The target was a dinitrogenase iron-molybdenum cofactor biosynthesis domain-containing protein from Thermoproteaceae, possibly a single domain of it: MELKIAVAVDKDGVVFPGHFAHAPVYRIYKYSNGRLELVEERRNPLGDVPDLDHGHHISRLNTDFEGESPETPPAHGLPKYQWLRSRVLPDVSVVIAGGACQTSYRYFTSEGVKLLFTDPVDVETLEAYVTQNREEFEQALRE

The starting design was an 82-residue minibinder: SRRARRRRLRRIFRRHGLRFGLELLDEVERSEEEGDDYERDLELDEEYEDDDGNIVYELVYREKPRTSLFRKATYYRITHPR

Predicted structure:
Amino acid sequence: MELKIAVAVDKDGVVFPGHFAHAPVYRIYKYSNGRLELVEERRNPLGDVPDLDHGHHISRLNTDFEGESPETPPAHGLPKYQWLRSRVLPDVSVVIAGGACQTSYRYFTSEGVKLLFTDPVDVETLEAYVTQNREEFEQALRE
Amino acid sequence: SRRARRRRLRRIFRRHGLRFGLELLDEVERSEEEGDDYERDLELDEEYEDDDGNIVYELVYREKPRTSLFRKATYYRITHPR
């Protein structure tokens, strides 16, 4: 089994506890037969902007229709996740993160990307867990 | 407490005839009582009215094998006409 895995991390090397789309960095690993090889780290431009889809209530009034500025990239919703998939994570099969939202979960799942969630552990702990618990990790991928 | 939150969710689902929500809660309670290999929980993430006047419940269903670092989160949207 060979996969490309993105781990959403904060700047301190811990799994990002918030919505994965706003993690400052993705660590990109190649997974092969119980081994992880770090390939690169990708800066996430969305890590520099507030997450308007989590922890903030978009009003039940017509606020969704008030953002008709044509020069502002979508700050939330499906267009944000399509941008993230196409521009930052076009090549990954798995994202490991602390959380998501309904829209991002549905979208990435529809794209064939598996989302796995963990508590905010440091990346060394995550790496050790995956390599030492191959069967359980690969079972989590199949579920 | 989590049990109190689940009892309130169950009342909501029963009142509106939301059988899928009740099935998820039953699974959570079964798993907790039987002590199977999974930790399961159901939370109400958001409740709001859509543009058509329907009540929308956005739920997060979490499952974690007790021995695993990884948990699965499944996000559901249930829409109920007013």
């Amino acid at each position: 089994m060979e996969l490309k895995i993105a781990v959403a991390v904060d700047k301190d090397g811990v799994v990002f506890p918030g919505h994965f789309a706003h993690a400052p960095v993705y660590r990109i690993y190649k997974y092969s037969n119980g081994r992880l090889e770090l390939v690169e780290e990708r800066r996430n431009p969305l890590g520099d902007v507030p997450d308007l889809d989590h922890g903030h209530h978009i009003s039940r009034l017509n606020t969704d229709f008030e953002g008709e500025s044509p020069e502002t990239p979508p700050a939330h919703g499906l267009p944000k996740y399509q941008w993230l998939r196409s521009r930052v994570l076009p090549d990954v099969s798995v994202v490991i993160a602390g959380g998501a939202c309904q829209t991002s979960y549905r979208y990435f799942t529809s794209e064939g990307v598996k989302l796995l969630f963990t508590d905010p552990v440091d990346v060394e702990t995550l790496e050790a867990y995956v390599t030492q618990n191959r069967e359980e990790f690969e079972q989590a991928l199949r579920e | 407490s989590r049990r109190a939150r689940r009892r309130r969710l169950r009342r909501i689902f029963r009142r509106h005839g939301l059988r899928f929500g009740l099935e998820l809660l039953d699974e959570v309670e079964r798993s907790e009582e039987e002590g199977d290999d999974y930790e399961r929980d159901l939370e109400l993430d958001e409740e709001y009215e859509d543009d058509d006047g329907n009540i929308v419940y956005e739920l997060v269903y979490r499952e974690k094998p007790r021995t695993s670092l990884f948990r699965k989160a499944t996000y559901y949207r249930i829409t109920h006409p007013r």

The site on the target included a histidine-rich loop from Leu52 to Ser59, the stretch from Ala100 to Tyr105, a strand and loop from Leu116 to Val121, and helical residues between Leu126 and Ala140. All structures and outcomes here were computed, and no affinity was measured. Each trial mutated the best design so far and was compared with it. At the outset, the binder could not be placed on the target with confidence.

## Trial 1: E47T

E47T put a short, neutral threonine in place of Glu47 in the binder's first strand, which had no reliable contacts. Predicted binding was essentially unchanged. The placement remained uncertain, and the mutation was not kept.

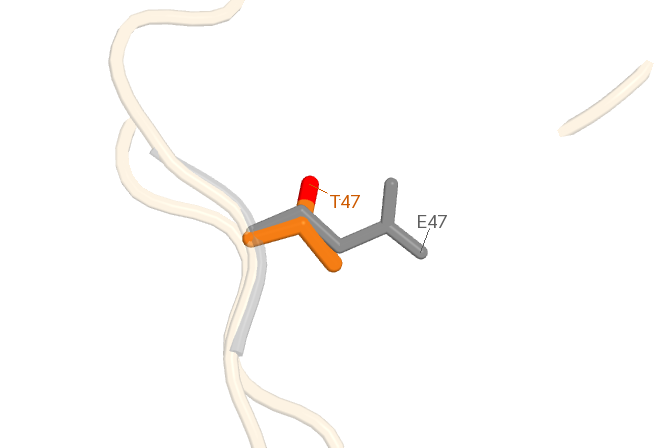
E47T, with the old binder laid onto the new pose and no target residue near enough to draw; close-ups show old side chains in gray, new ones in orange and target residues in blue. The close-ups each come from a single predicted structure, whose polar contacts are dashed; a bond that most other predictions lack is treated as absent in the text.

## Trial 2: K72M/Y75D

In the binder's third strand, Lys72 became methionine and Tyr75 became aspartate; neither had known partners. The pair was predicted to impair binding. It removed a positive charge and traded a ring for an acid, but without a dependable pose the loss could not be explained.

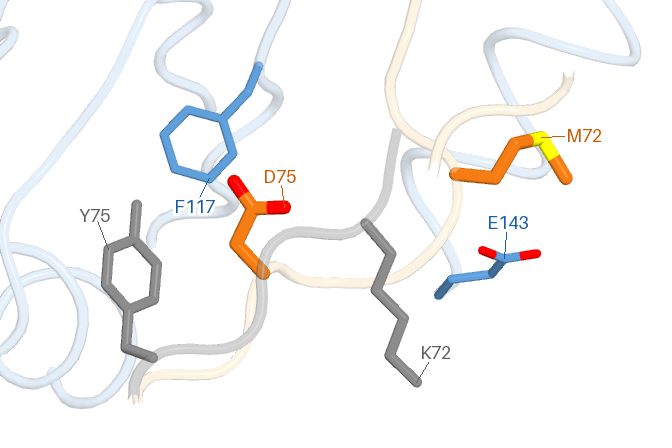
K72M/Y75D near target Phe117 and Glu143, with the old binder laid onto the new pose.

## Trial 3: F70S

F70S replaced Phe70, a binder loop residue with no established contacts, with a small polar serine. The modelled interaction got weaker. Although the pose was still unresolved, this single change suggested that a large nonpolar group was useful here.

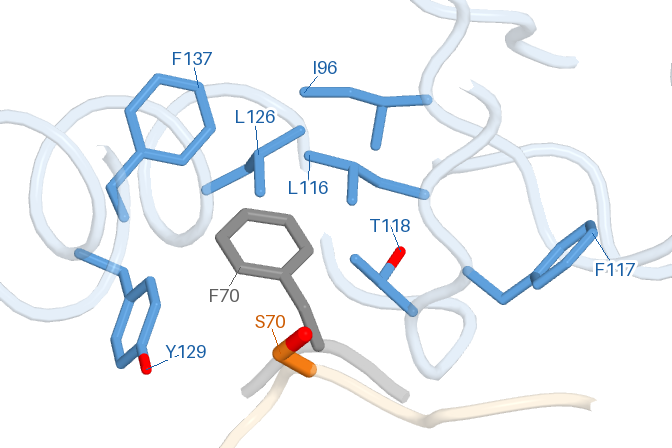
F70S with target residues including Leu116, Leu126, Tyr129 and Phe137.

## Trial 4: T67S/K72R

Two conservative mutations changed the binder's loop residue Thr67 to serine and strand residue Lys72 to arginine, both without defined contacts. They were predicted to be tolerated, with no gain. The chemistry had hardly changed and the binder stayed unplaced, so the starting design was retained.

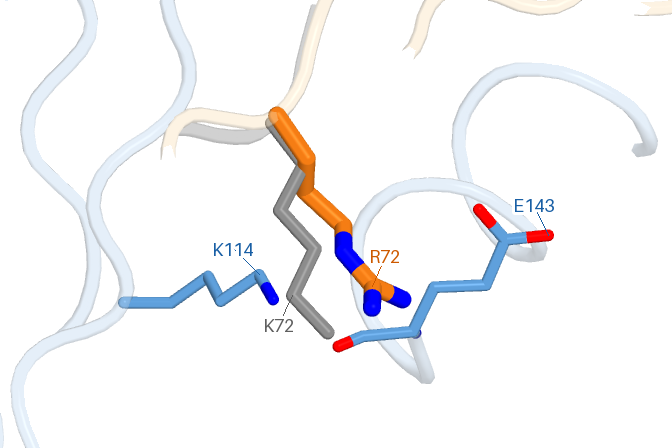
K72R with target Lys114 and Glu143.

## Trial 5: Y48R

Y48R exchanged the ring of Tyr48, in the binder's first strand and with no known partner, for a positively charged side chain. This made no appreciable difference to predicted binding. No trustworthy pose emerged, and tyrosine stayed.

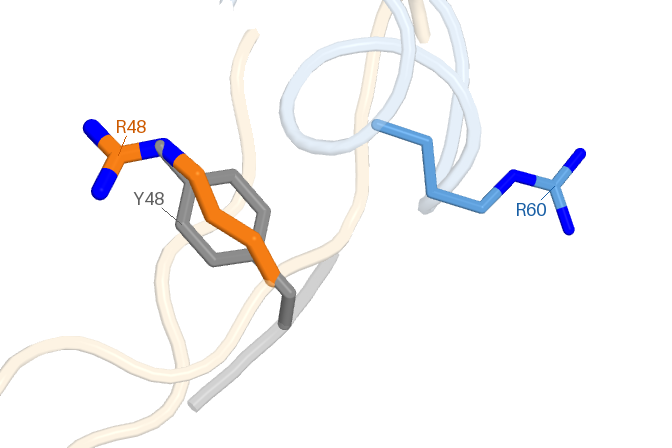
Y48R with target Arg60.

## Trial 6: L69A/F70D

The binder's Leu69 and Phe70, still without assignable contacts, became alanine and aspartate. The combination was predicted to be damaging. No contacts were available to explain this, but stripping nonpolar bulk from the loop had again been unfavorable, as with F70S.

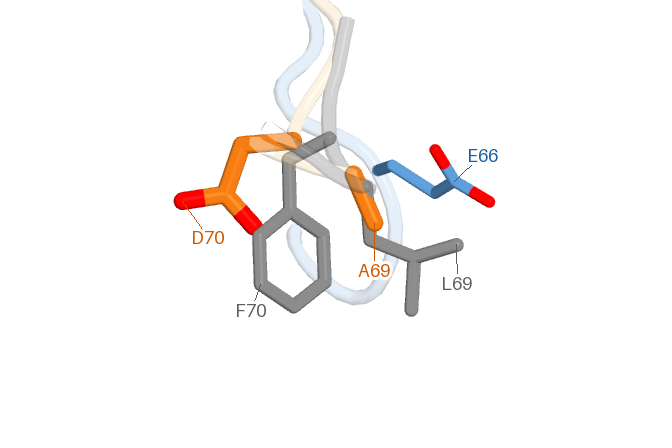
L69A/F70D near target Glu66, with the old binder laid onto the new pose.

## Trial 7: L69M/R71W

In the same unplaced loop, Leu69 became methionine and Arg71 became tryptophan. The pair was predicted to improve binding and was carried forward.

The binder now had a confident pose. Met69 lay against the target's Thr118, Leu126 and Tyr129. Trp71 rested on target residues Phe117 to Asp119, with a hydrogen bond to Asp119 and a backbone-to-backbone hydrogen bond to Phe117. A flexible nonpolar chain and a broad ring able to donate a hydrogen bond plausibly suited this partly polar surface, though their contributions could not be separated.

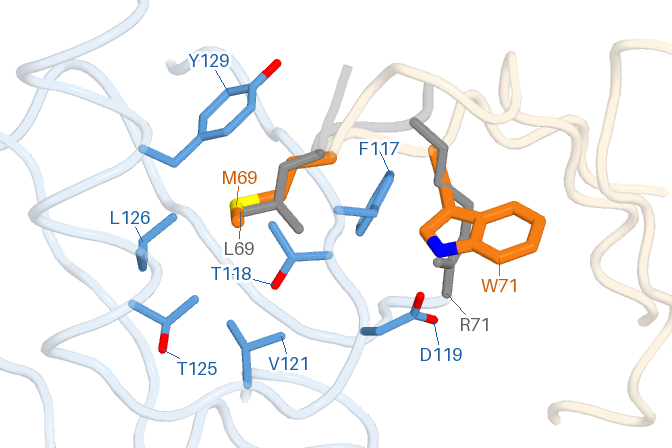
L69M/R71W with target Phe117, Thr118, Asp119, Leu126 and Tyr129.

## Trial 8: D45L

D45L placed leucine in the binder's first strand, where Asp45 only grazed the target's Ala100, Cys101 and Gln102. The modelled interaction got stronger, and the mutation was kept.

Leu45 formed a hydrogen bond to the target's His54 through its backbone. Since the side chain did not make that bond, its effect was probably indirect: leucine favors strands more than aspartate does, and carries no charge to strip of water.

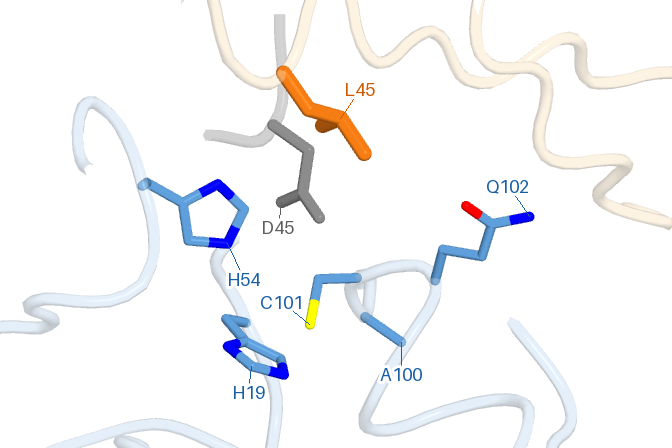
D45L with target His54, Ala100, Cys101 and Gln102.

## Trial 9: S68T

S68T added a methyl group to Ser68, a binder loop residue in marginal contact with the target's Tyr129. The change was predicted to be tolerated but brought no benefit. Thr68 touched Tyr129 just as lightly, apparently finding nothing more to cover, and serine was retained.

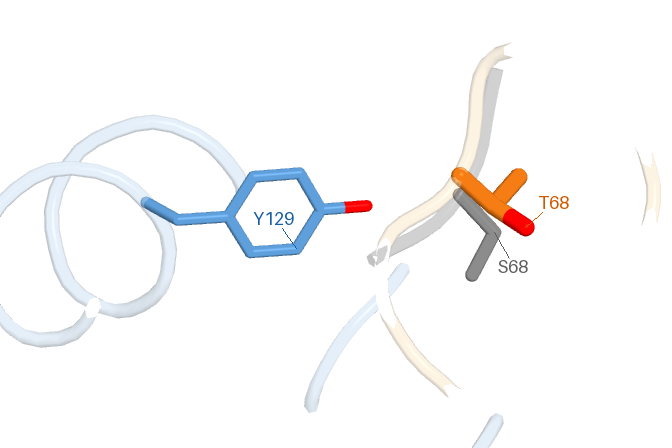
S68T beside target Tyr129.

## Trial 10: Y75R

Y75R substituted arginine for the binder's Tyr75, which lay against the target's Ala100, Cys101, Gln102 and Tyr105. It was predicted to impair binding severely.

Arg75 kept only a faint contact with Gln102, and the binder shifted. Its Met69 reached target Val121, but Leu45 lost its bond to target His54, and Trp71 and Ala73 lost their packing against target Phe117. The flat ring had probably braced the interface in a way that a flexible, charged chain could not.

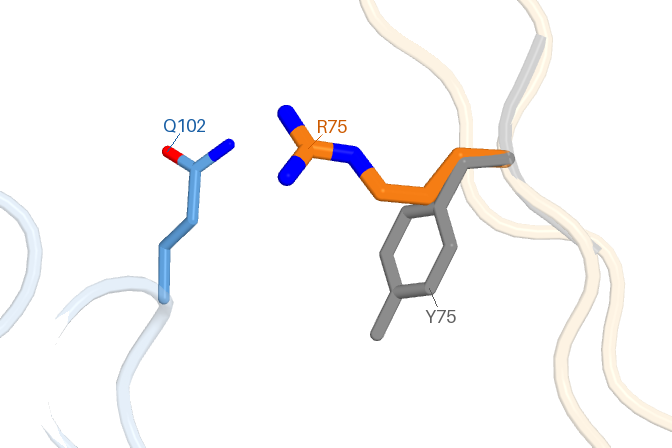
Y75R near target Gln102, with the old binder laid onto the new pose.

## Trial 11: E49D/F70H

E49D shortened a binder strand residue that merely brushed the target's His57. F70H put histidine in place of a ring nestled among the target's Leu116, Thr118, Leu126, Tyr129 and Phe137. The modelled interaction got much weaker.

The binder could no longer be placed reliably. A smaller, polar ring in a largely hydrophobic pocket was the likelier cause, in keeping with F70S, but a role for E49D could not be excluded.

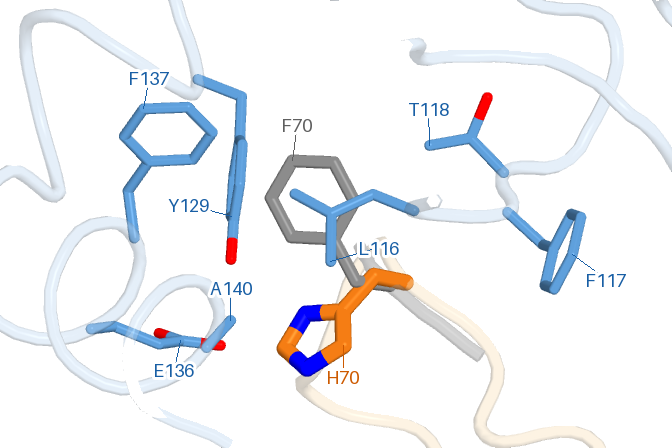
F70H with target residues including Leu116, Thr118, Tyr129 and Phe137.

## Trial 12: M69L/W71Y

The binder's Met69, which touched the target's Thr118, Thr125, Leu126 and Tyr129, returned to leucine. Trp71, which covered target Phe117 to Asp119 and hydrogen-bonded to Asp119, became tyrosine. Together they were predicted to be highly damaging.

Leu69 traded Thr118 and Thr125 for target Val121. Tyr71 kept the backbone bond to Phe117 and reached the backbone of target Gly98, but lost Asp119 entirely. Elsewhere, binder Glu46 and Tyr75 gained hydrogen bonds to target His54 and Ala100, respectively, while Leu45 lost its own to His54. The new bonds apparently could not compensate for the altered fit of the loop.

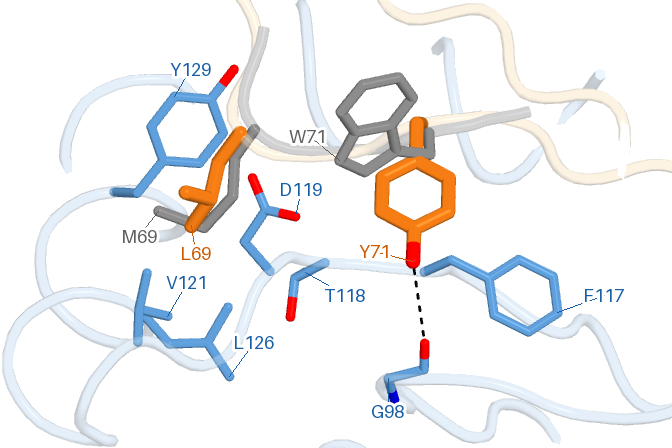
M69L/W71Y with target Gly98, Phe117, Thr118, Asp119, Val121 and Tyr129.

## Trial 13: F70W

F70W enlarged the binder ring that sat among the target's Leu116, Thr118, Leu126, Tyr129 and Phe137. This was predicted to be advantageous, and it entered the best design so far.

Trp70 kept all those partners and also reached the target's Ile96, Val130, Glu136 and Ala140. Next to it, the backbone of Met69 gained a hydrogen bond to target Thr118. The pocket seemed to have had spare room, which the larger hydrophobic ring filled.

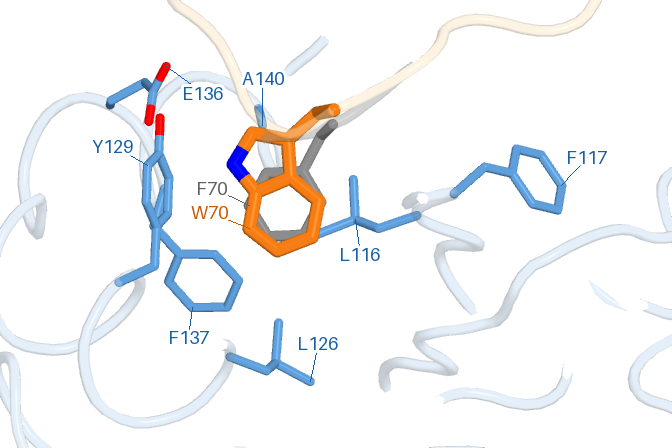
F70W with target Leu116, Leu126, Tyr129, Glu136, Phe137 and Ala140.

## Trial 14: M69L/W71R

These mutations restored the binder's original leucine and arginine. Met69 had been touching the target's Thr118, Leu126 and Tyr129, and Trp71 had been spanning Phe117 to Asp119. The reversal was predicted to impair binding.

Leu69 gained target Val121 but lost Leu126 and the backbone bond to Thr118. Arg71 stayed on Phe117 and formed a salt bridge with Asp119, yet no longer packed against Thr118 or Asp119. Binder Glu46 also lost its packing against target His57. A charge pair was probably insufficient to replace the lost fit, although both mutations may have contributed.

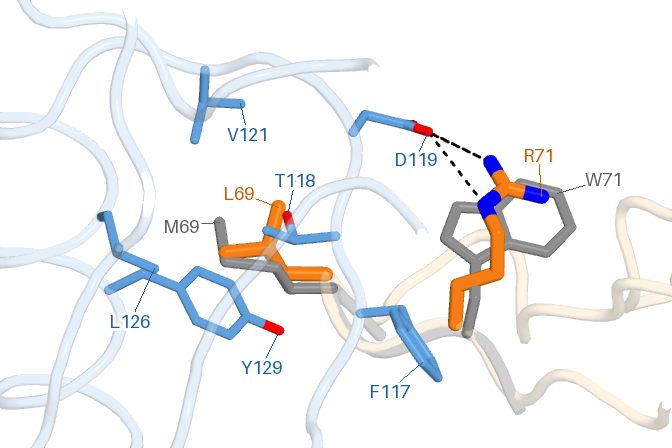
M69L/W71R with target Phe117, Thr118, Asp119, Val121, Leu126 and Tyr129.

## Trial 15: E46R/R77N

E46R reversed the charge of a residue in the binder's first strand that touched and hydrogen-bonded to the target's His57. R77N shortened and neutralized one in the third strand that hydrogen-bonded to the target's Gln102. The modelled interaction got stronger, and both were carried forward.

Arg46 lay against the target's Asp53, Asn77 preserved the bond to Gln102, and binder Glu58 now packed against Gln102 as well. A positive charge beside Asp53 may have helped, though no salt bridge was seen, and the shorter asparagine may have made room for Glu58. Neither mutation was tested alone.

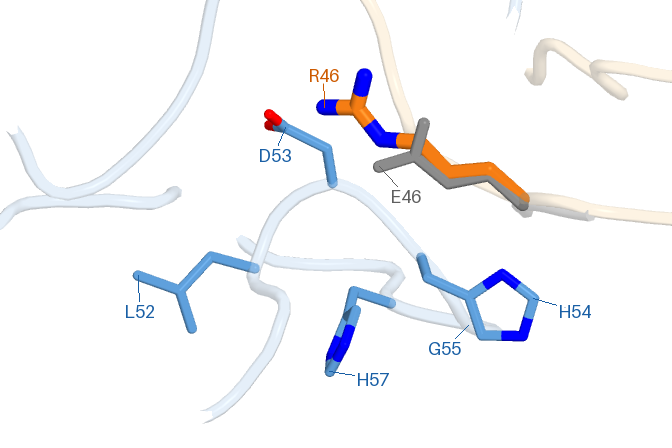
E46R with target Leu52, Asp53, His54, Gly55 and His57.

## Trial 16: E47Q

E47Q removed the charge from the binder's Glu47, which paired its backbone with the target's Gly55 and His57, hydrogen-bonded to His56, and touched His56 and Ile58. Predicted binding stayed about level, so glutamate was retained.

Gln47 kept only the backbone bond to Gly55 and the packing against His56. The lost contacts apparently contributed little, a caution against assuming that every hydrogen bond matters.

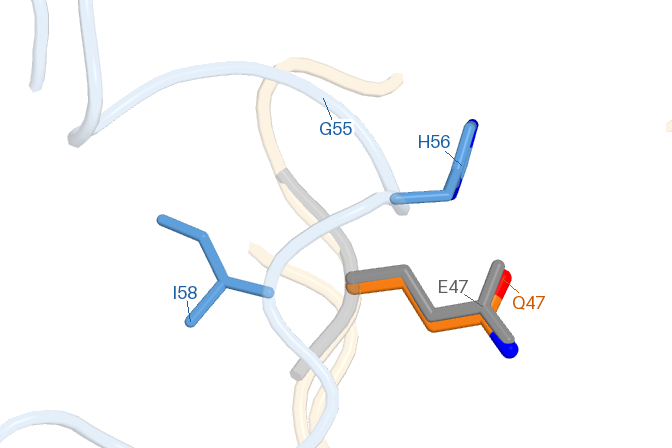
E47Q with target Gly55, His56 and Ile58.

## Trial 17: W70F

W70F returned phenylalanine to the pocket in which the binder's Trp70 reached from the target's Ile96 to Ala140. The modelled interaction got weaker.

Phe70 gave up target Ile96, Val130, Glu136 and Ala140, and binder Met69 lost its backbone bond to target Thr118. This mirrored trial 13 and supported the inference that the pocket favored the larger ring.

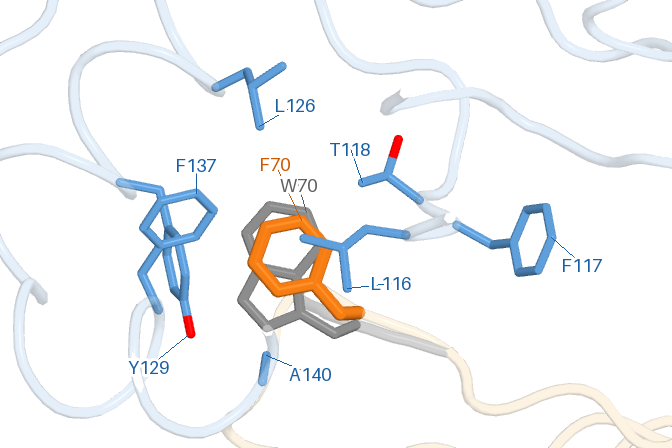
W70F with target Leu116, Thr118, Leu126, Tyr129, Phe137 and Ala140.

## Trial 18: Y75V

Y75V put a small, branched valine in place of the binder's Tyr75, which rested on the target's Ala100, Cys101, Gln102 and Tyr105. The mutation was predicted to be very damaging.

Val75 scarcely reached Gln102. The binder also lost the packing of Arg46 against target Asp53 and of Ala73 against target Phe117, along with the backbone bond from Glu47 to target Gly55. With arginine and valine both faring badly, neither length nor hydrophobicity alone seemed able to replace the ring.

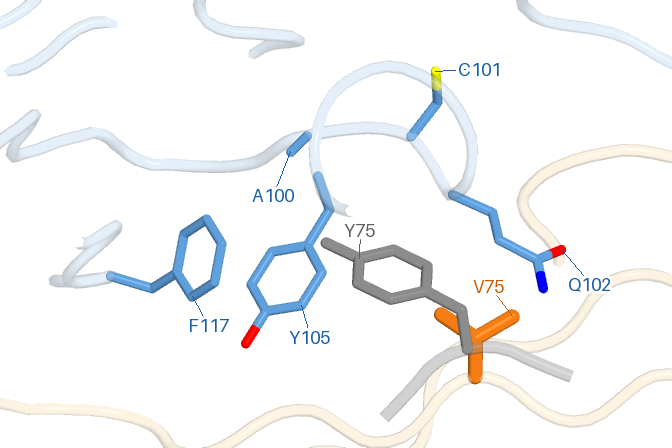
Y75V with target Ala100, Cys101, Gln102, Tyr105 and Phe117.

## The resulting design

The best design overall came from trial 15 and carried D45L/E46R/L69M/F70W/R71W/R77N. It had a confident interface and was predicted to bind far better than the starting design.

Its sequence was: SRRARRRRLRRIFRRHGLRFGLELLDEVERSEEEGDDYERDLELLREYEDDDGNIVYELVYREKPRTSMWWKATYYNITHPR

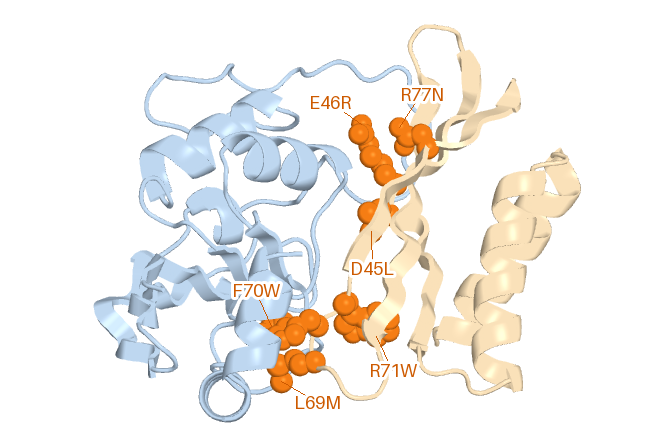
The whole final complex, with the target in pale blue, the binder in pale orange and side chains that differ from the start as orange spheres.

The predictions favored two aromatic anchors on the binder. Position 70 did best with tryptophan, filling the hydrophobic pocket around the target's Leu116, Leu126, Tyr129 and Phe137. Position 75 did best with tyrosine, lying across target Ala100 to Gln102 and Tyr105. Flanking the first anchor, Met69 and Trp71 were favored as a pair, covering the target's Phe117 to Asp119 and Tyr129 with both packing and backbone hydrogen bonds.

Along the target's histidine-rich loop, the models favored a binder strand offering backbone hydrogen bonds, with leucine preferred to aspartate at position 45. Arg46 beside target Asp53 and Asn77 beside target Gln102 were favored together, while positions 47 and 68 accepted close relatives. The changes to avoid, by these predictions, were smaller or polar side chains at position 70, loss of the ring at 75, and replacement of the Met69 and Trp71 pair, even when the substitutes offered a new hydrogen bond or salt bridge.